Q: The target is dual specificity protein phosphatase 15 from Dorylaimia: MNQILPGLYVGSLFDALCESKLEKYEITHIVSVHDGARKFSTQRPQLVIKVSDTHNEDMVKLIPVVNDFVHQARCNGGSVLIHCLLGISRSVTLVVAYIMTVTSFGWRHSLNIVRSARHKANPNIGFKKQLQLFENAMLENERTRLKQKFAEQSLLIDDERHCRRLLDSYHRWIQFGDRLCDEQEAIFVQKLADAAEVPV

The starting minibinder is: MSTDKMTPEQKKEFYEIEAKILKNPVAKRVYEKVLKQGFKTGEEALDFLAGLFEEADNAGDLDLAQNISGVAFTFILIPESE

Co-folded model of the target and the binder:
């Protein structure tokens, strides 16, 4: 699983089923969003949403319910894992919508913010179209609704700043990714060779 | 590994998922690999599948990773031993 914000993680089915990972990352709340979603054996509050990874599933109607669950947990010092099967499309769509709601970013920047921490994040084309619809028609109302529902605004200031740093990190990764990976791999191999030659 | 403790609804869902698995060569191979281990509980089978999923995910084999996740649903339905 990958941290996107303080108290917000995105991951796979097996991340959600792994108690040792849930303890390691101090996960307090789980959002399960996939076609086999069901409550499973845990003491953590869990939001269960049965939805397929298909272009015609209505994800937009889920945004306020998921936003409330996530934001309530984070405001109380908790940490939320939002997951589907692979952590690529369904869960990412809802994480992107949450970032859009708690920051000034649109859907494309918010997706790139997620991709800075989880490179494989890629909602299906229908979900991307729904994020565009949400941005154009609903986002301002959702931002206002969430701010009015939750009195504490300090998270929003920190989230804006944090997401700006993540977006800058994503732009560097896109510009230098493969070339930096090759250089960093060479440096890593050299560090291993140097460590093996050091007398103990 | 037994379905005896399942409700009628859970048994129906289990066999529907199993039938889909057996029609998909990739999913079938994963499922048969799990059954060959002779696990006593769904939890043990899910731990084994988690290892296979991690390998597929690290290799960037998204098709295999998705099939492993689909196989997991049969073992989520199996009651815990206790």
């Amino acid at each position: 699983m990958n941290q996107i914000l303080p108290g917000l993680y995105v991951g796979s089915l097996f991340d959600a089923l792994c108690e040792s990972k849930l303890e390691k990352y101090e996960i307090t709340h789980i959002v399960s969003v996939h076609d086999g979603a069901r409550k499973f054996s845990t003491q953590r509050p869990q939001l269960v949403i049965k939805v397929s990874d298909t272009h015609n599933e209505d994800m937009v109607k889920l945004i306020p319910v998921v936003n409330d669950f996530v934001h309530q947990a984070r405001c109380n010092g908790g940490s939320v894992l939002i997951h589907c099967l692979l952590g690529i499309s369904r869960s990412v769509t809802l994480v992107v919508a949450y970032i859009m709601t708690v920051t000034s970013f649109g859907w494309r920047h918010s997706l790139n913010i997620v991709r800075s921490a989880r490179h494989k994040a890629n909602p299906n084309i229908g979900f991307k179209k729904q994020l565009q619809l949400f941005e154009n028609a609903m986002l301002e109302n959702e931002r206002t609704r969430l701010k009015q529902k939750f009195a504490e605004q300090s998270l929003l200031i920190d989230d804006e700043r944090h997401c700006r740093r993540l977006l800058d990190s994503y732009h560097r990764w896109i510009q230098f990714g493969d070339r930096l990976c090759d250089e960093q791999e060479a440096i890593f191999v050299q560090k291993l060779a140097d460590a093996a030659e050091v007398p103990v | 590994m037994s379905t005896d403790k399942m409700t009628p609804e859970q048994k129906k869902e289990f066999y529907e998922i199993e039938a889909k698995i057996l029609k998909n060569p990739v999913a079938k191979r994963v499922y048969e690999k799990v059954l060959k281990q002779g696990f006593k509980t769904g939890e043990e089978a899910l731990d084994f599948l988690a290892g296979l999923f991690e390998e597929a995910d690290n290799a960037g084999d998204l098709d295999l990773a998705q099939n492993i996740s689909g196989v997991a649903f049969t073992f989520i339905l199996i009651p815990e031993s206790e």

A: All structures here are computed, and whether a change strengthens, weakens or maintains binding is likewise a prediction.

Q: The first round gives the binder serine in place of Asp47, which has no steady target contact, and valine in place of Ser69, which lies against target Leu85. What happens?

A: Predicted binding is improved, and this becomes the parent, the design that further replacements build on. Ser47 makes no lasting contact, while Val69 meets target Phe14 as well as Leu85. A nonpolar side chain probably suits that greasy patch, though neither replacement is tested alone.

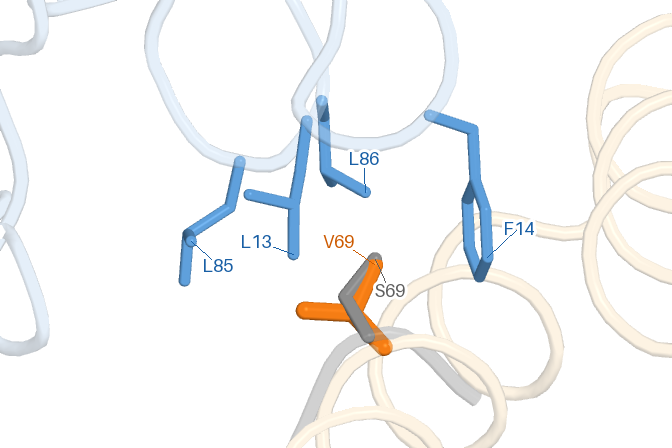
Valine in place of Ser69 near target Phe14 and Leu85, with the old side chain gray, the new one orange and target residues blue. In every panel, a dashed line is a polar contact in that particular model; some don't hold up in repeat predictions, and the text doesn't count them.

Q: What about glutamine in place of Glu13, which forms a salt bridge with target Arg38, and lysine in place of Leu46, which grazes target Phe14?

A: Predicted affinity is much lower. Gln13 only brushes Arg38, and Lys46 sits at the fringe of target Phe14 and Leu17. Losing an ion pair and putting a charge beside nonpolar residues could both cost.

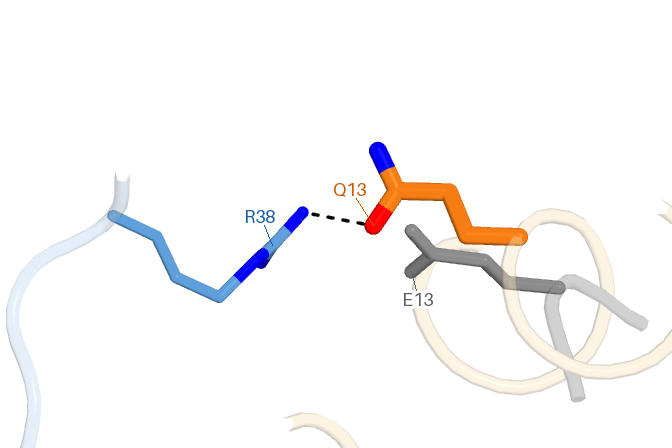
Glutamine in place of Glu13, with target Arg38.

Q: Binder Phe53 rests on target Ser12, Phe14 and Leu86, and Leu62 on target Ile88. Suppose histidine stands in place of Phe53 and asparagine in place of Leu62?

A: The variant ranks far worse and has no reliable modelled pose. Both replacements make hydrophobic contact residues more polar, a plausible cause.

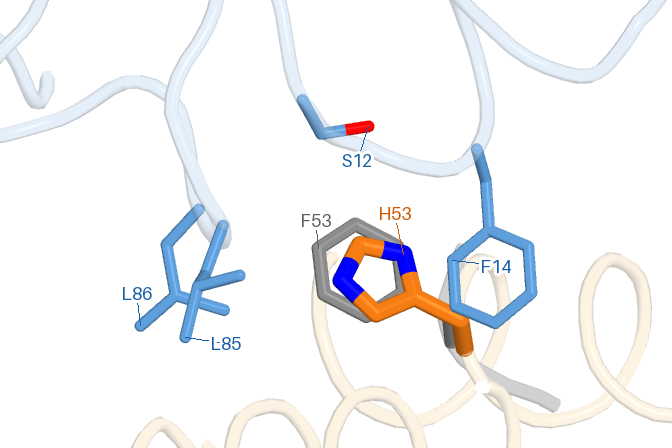
Histidine in place of Phe53, near target Ser12, Phe14 and Leu86.

Q: Next come glutamate in place of Asp57, methionine in place of Gln66 and serine in place of Phe73. In the parent, Asp57 pairs with target Lys120, Gln66 skims target Leu86, and Phe73 nestles against target Leu13, His34, Gly36 and Leu85.

A: Predicted binding is greatly reduced. Glu57 keeps the salt bridge, Met66 settles against Leu86 and binder Ile76 gains target Leu13, but Ser73 holds nothing steadily. The missing ring is the likeliest reason.

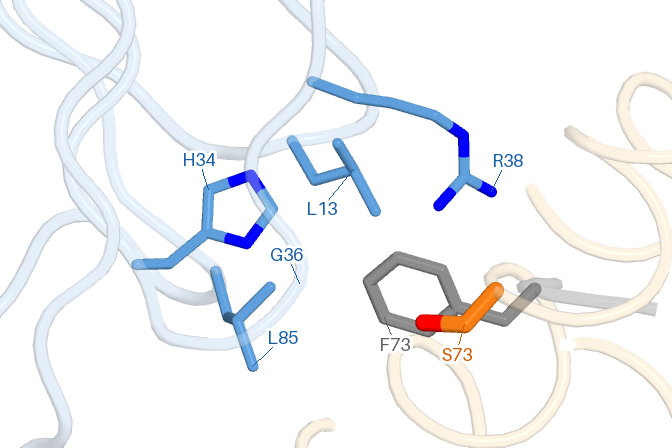
Serine in place of Phe73, near target Leu13, His34, Gly36 and Leu85.

Q: And tryptophan in place of that same Phe73, with arginine in place of Glu13, the partner of target Arg38?

A: This underperforms by a wide margin in silico, with no trustworthy placement of the binder. Arg13 could repel Arg38, and the larger ring may fit less well.

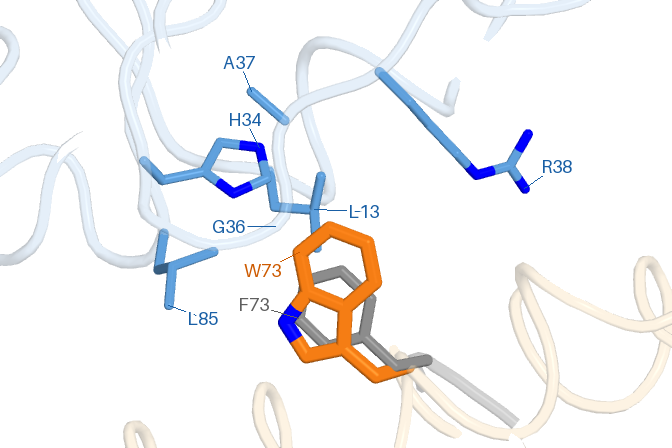
Tryptophan in place of Phe73, near target Leu13, His34 and Arg38.

Q: How does tyrosine in place of Phe73 fare, alongside isoleucine in place of Leu49, which leans on target Phe14?

A: It ranks far worse. Tyr73 hydrogen-bonds to target His34 and keeps Gly36 and Leu85, but loses Leu13. Ile49 still meets Phe14, while binder Ile68 no longer does. The hydrogen bond may not repay the lost nonpolar packing.

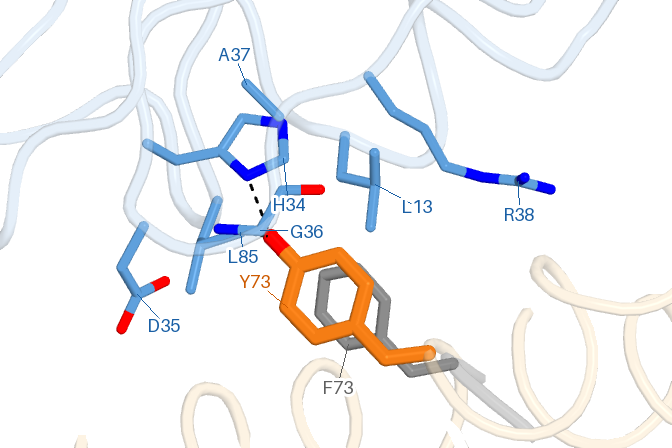
Tyrosine in place of Phe73, near target His34, Gly36 and Leu85.

Q: What if tryptophan in place of Phe73 comes with isoleucine in place of Leu46, at the edge of target Phe14?

A: Predicted affinity is lower. Ile46 now presses against target Phe14 and Leu17, while Trp73 keeps target Leu13, His34 and Gly36 but trades Leu85 for Arg38. The bigger ring perhaps cannot sit where phenylalanine does.

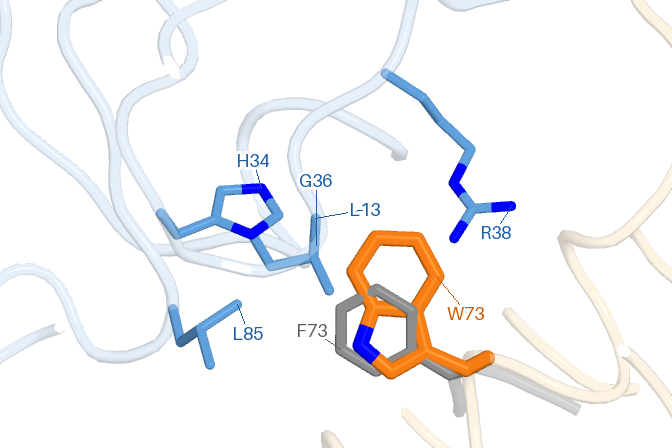
Tryptophan in place of Phe73, near target Arg38 and Leu85.

Q: Now take tryptophan in place of Gln66, histidine in place of Phe73 and aspartate in place of Ala72. Gln66 is lightly in touch with target Leu86, and Ala72 lies against target Phe14.

A: The combination is predicted to impair binding severely, and the pose is uncertain. Burying a carboxylate against Phe14 would be costly, though the other replacements may contribute.

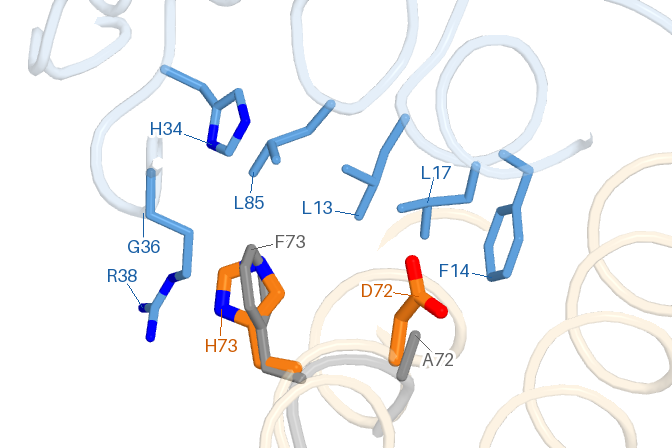
Histidine in place of Phe73 and aspartate in place of Ala72, overlaid on the parent's pose near target Leu13, Phe14 and His34.

Q: What about isoleucine in place of Phe53, the ring on target Ser12, Phe14 and Leu86, with serine in place of Asp57, the partner of target Lys120?

A: Predicted binding is sharply reduced, with no dependable pose. Isoleucine probably covers less of that surface, and serine cannot form a salt bridge.

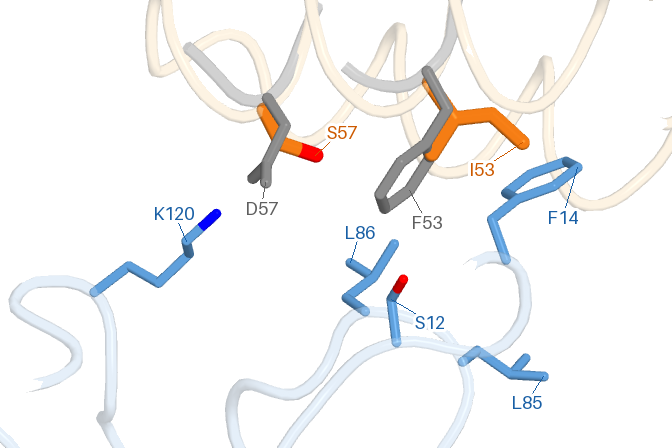
Isoleucine in place of Phe53 and serine in place of Asp57, overlaid on the parent's pose near target Phe14, Leu86 and Lys120.

Q: And leucine in place of Phe53, with aspartate in place of Gly70, which has no stable target contact?

A: This ranks far worse too, and the binder's position is unresolved. Hydrophobicity alone may not substitute for the broad, flat ring, but Asp70 could also be responsible.

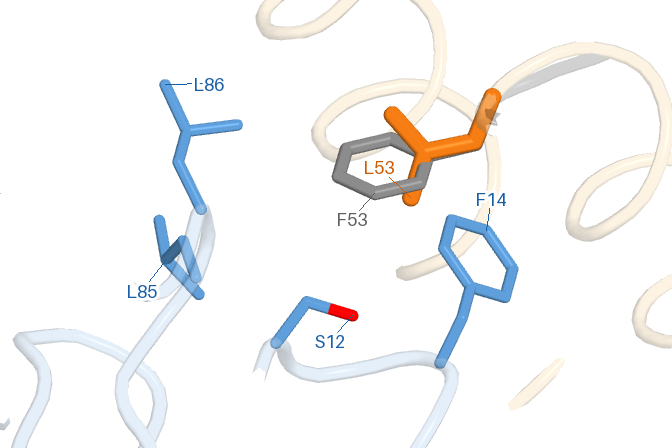
Leucine in place of Phe53, overlaid on the parent's pose near target Phe14 and Leu86.

Q: This round has aspartate in place of Glu13, valine in place of Leu49 and tyrosine in place of Phe73. The old residues' partners include target Arg38, Phe14 and Leu13, respectively.

A: Predicted affinity is far lower, and no convincing pose emerges. The shorter Asp13 and Val49 may fall short of their partners, while Tyr73 adds a hydroxyl to a largely nonpolar contact.

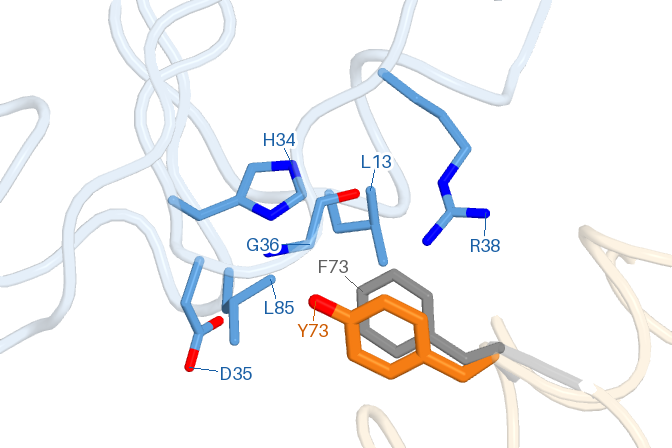
Tyrosine in place of Phe73, overlaid on the parent's pose near target Leu13, His34 and Leu85.

Q: What comes of tyrosine in place of Asp57, which pairs with target Lys120, and aspartate in place of Asn67, which has no lasting target contact?

A: It outperforms the parent in silico and succeeds it. Tyr57 lies along target Ile88 and Lys120, hydrogen-bonds to target Arg118 and makes a backbone hydrogen bond with Lys120. Binder Leu62 also reaches Lys120, and binder Glu54 gains a salt bridge to target Lys21, though it nears the like-charged target Asp15. Asp67 stays out of contact. Tyrosine's mix of packing and hydrogen bonding probably outweighs the old ion pair, but its effect is not isolated.

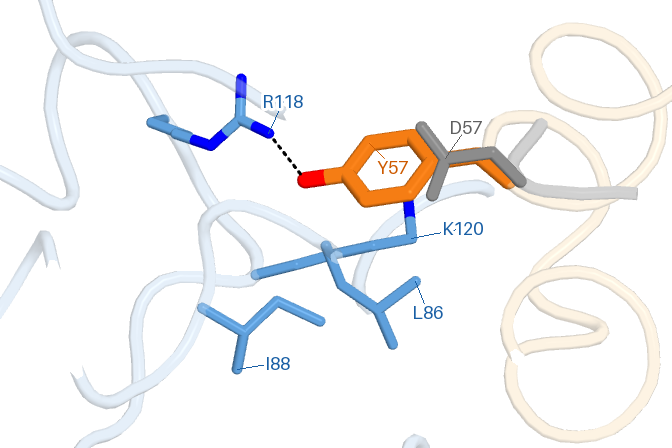
Tyrosine in place of Asp57, near target Ile88, Arg118 and Lys120.

Q: Neither Ala59 nor Asp61 of the binder steadily touches the target. What about lysine in place of Ala59 and asparagine in place of Asp61?

A: Predicted binding is essentially unchanged, so the parent stays. The new side chains also remain off the interface, which likely explains it.

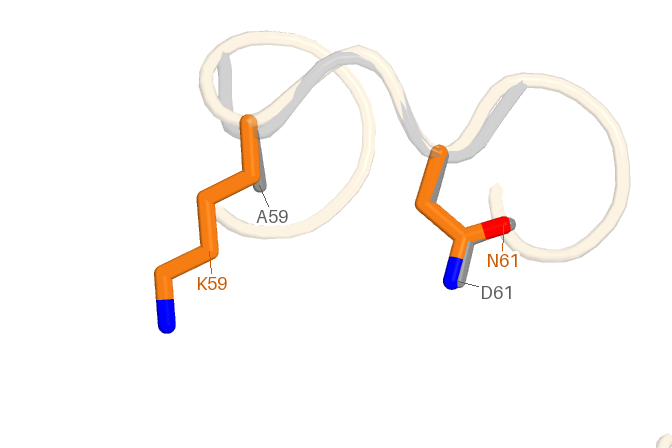
Lysine in place of Ala59 and asparagine in place of Asp61, with no target residue close enough to draw.

Q: Consider lysine in place of Leu49, threonine in place of Ala72 and arginine in place of Ile76. The first two positions flank target Phe14, and Ile76 covers target Leu17.

A: Predicted binding is heavily reduced, leaving no credible pose. Two charges and a hydroxyl presumably suit this hydrophobic surface poorly.

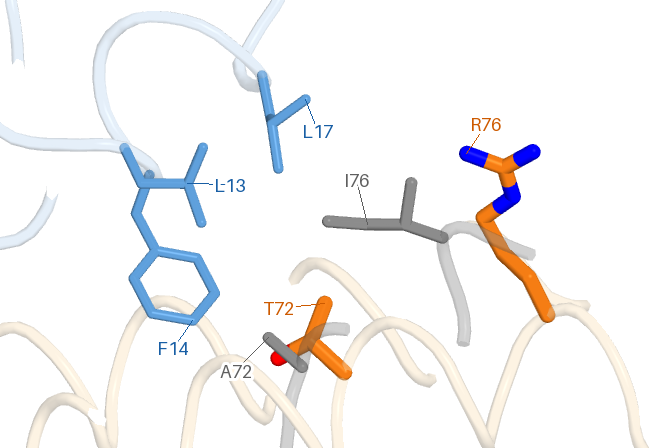
Arginine in place of Ile76 and threonine in place of Ala72, overlaid on the parent's pose near target Phe14 and Leu17.

Q: Then alanine in place of Gly60, phenylalanine in place of Val69 and valine in place of Ile76? Gly60, in a loop, brushes target Lys120, Val69 meets target Phe14 and Leu85, and Ile76 meets target Leu17.

A: The design ranks far worse and cannot be placed with confidence. Phe69 may be too bulky, Val76 too short or Ala60 awkward for the loop.

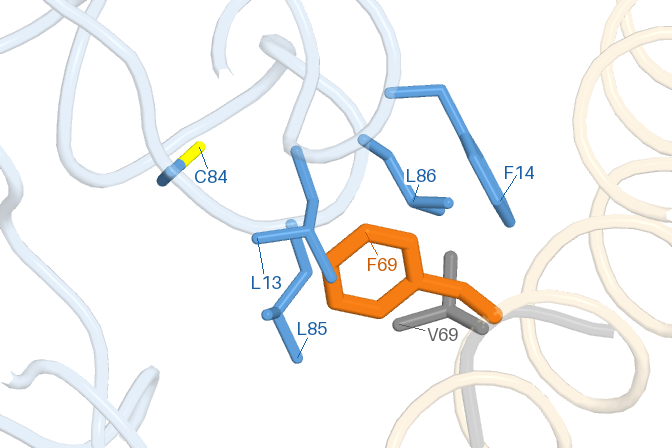
Phenylalanine in place of Val69, overlaid on the parent's pose near target Phe14 and Leu85.

Q: How about isoleucine in place of that Val69, with leucine in place of Phe73, the ring against target Leu13, His34, Gly36 and Leu85?

A: The pair is predicted to impair binding. Ile69 and binder Ile76 each gain target Leu13, but Leu73 keeps only a glancing touch on it. The neighbors apparently cannot make up for the ring.

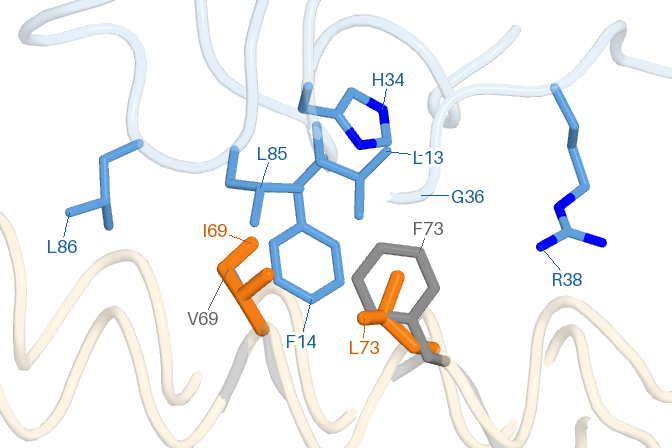
Isoleucine in place of Val69 and leucine in place of Phe73, near target Leu13, Phe14, His34 and Leu85.

Q: Lysine in place of Ala59 and asparagine in place of Asp61 return, with alanine in place of Pro79. None of the old residues holds a steady target contact.

A: Predicted affinity is higher, and all three are carried forward. The first two made no difference by themselves, which points to Ala79. Contacts do not explain the gain, since none of the three engages the target. Removing a proline may steady the binder's fourth helix.

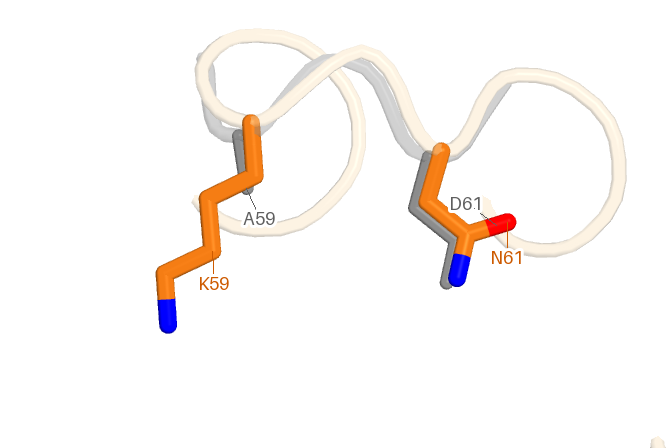
Lysine in place of Ala59 and asparagine in place of Asp61, with no target residue in range.

Q: And glycine in place of Glu55, with alanine in place of Ser81, both without a stable target contact?

A: Predicted binding is about the same, and the parent is kept. Neither new residue engages the target, and binder Gln66 loses its packing against target Leu86 at no evident cost.

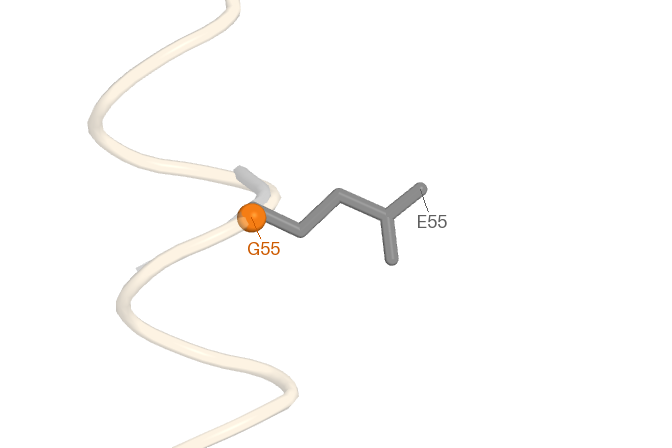
Glycine in place of Glu55, with no target residue nearby to show.

Q: Which design is best overall?

A: The one that adds Lys59, Asn61 and Ala79 to the earlier Ser47, Val69, Tyr57 and Asp67. It ranks far better than the start, with a confidently predicted interface: MSTDKMTPEQKKEFYEIEAKILKNPVAKRVYEKVLKQGFKTGEEALSFLAGLFEEAYNKGNLDLAQDIVGVAFTFILIAESE

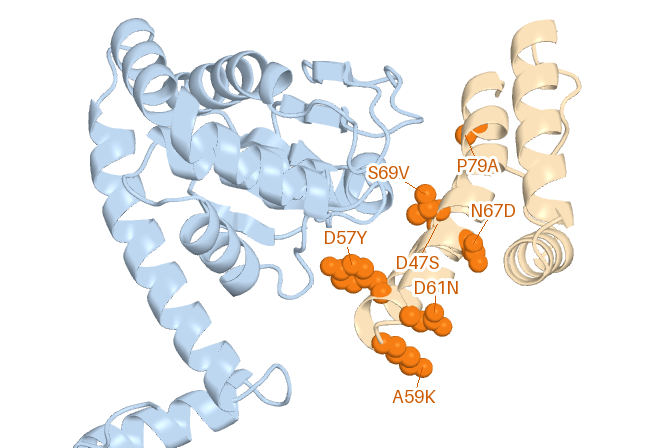
The final complex, with the target pale blue, the binder pale orange and side chains that differ from the start as orange spheres.

Q: What does this target want from a binder?

A: The predictions favor nonpolar packing from the binder's third and fourth helices. Leu49, Ala50, Phe53, Ile68, Val69 and Ala72 surround target Phe14, Ile76 covers target Leu17, and Leu62 covers target Ile88. Phenylalanine is preferred at binder position 53, against target Phe14 and Leu86, and at 73, between target Leu13, His34 and Leu85. Every variant altering either ring ranks worse, though each carries other replacements too.

They also favor a compact hydrophobic residue at binder position 69, tyrosine at 57 for target Ile88, Arg118 and Lys120, glutamate at 13 for target Arg38, and alanine over proline at 79. They argue against charges on the Phe14 and Leu17 patch, a positive residue facing Arg38, and resizing the two phenylalanines.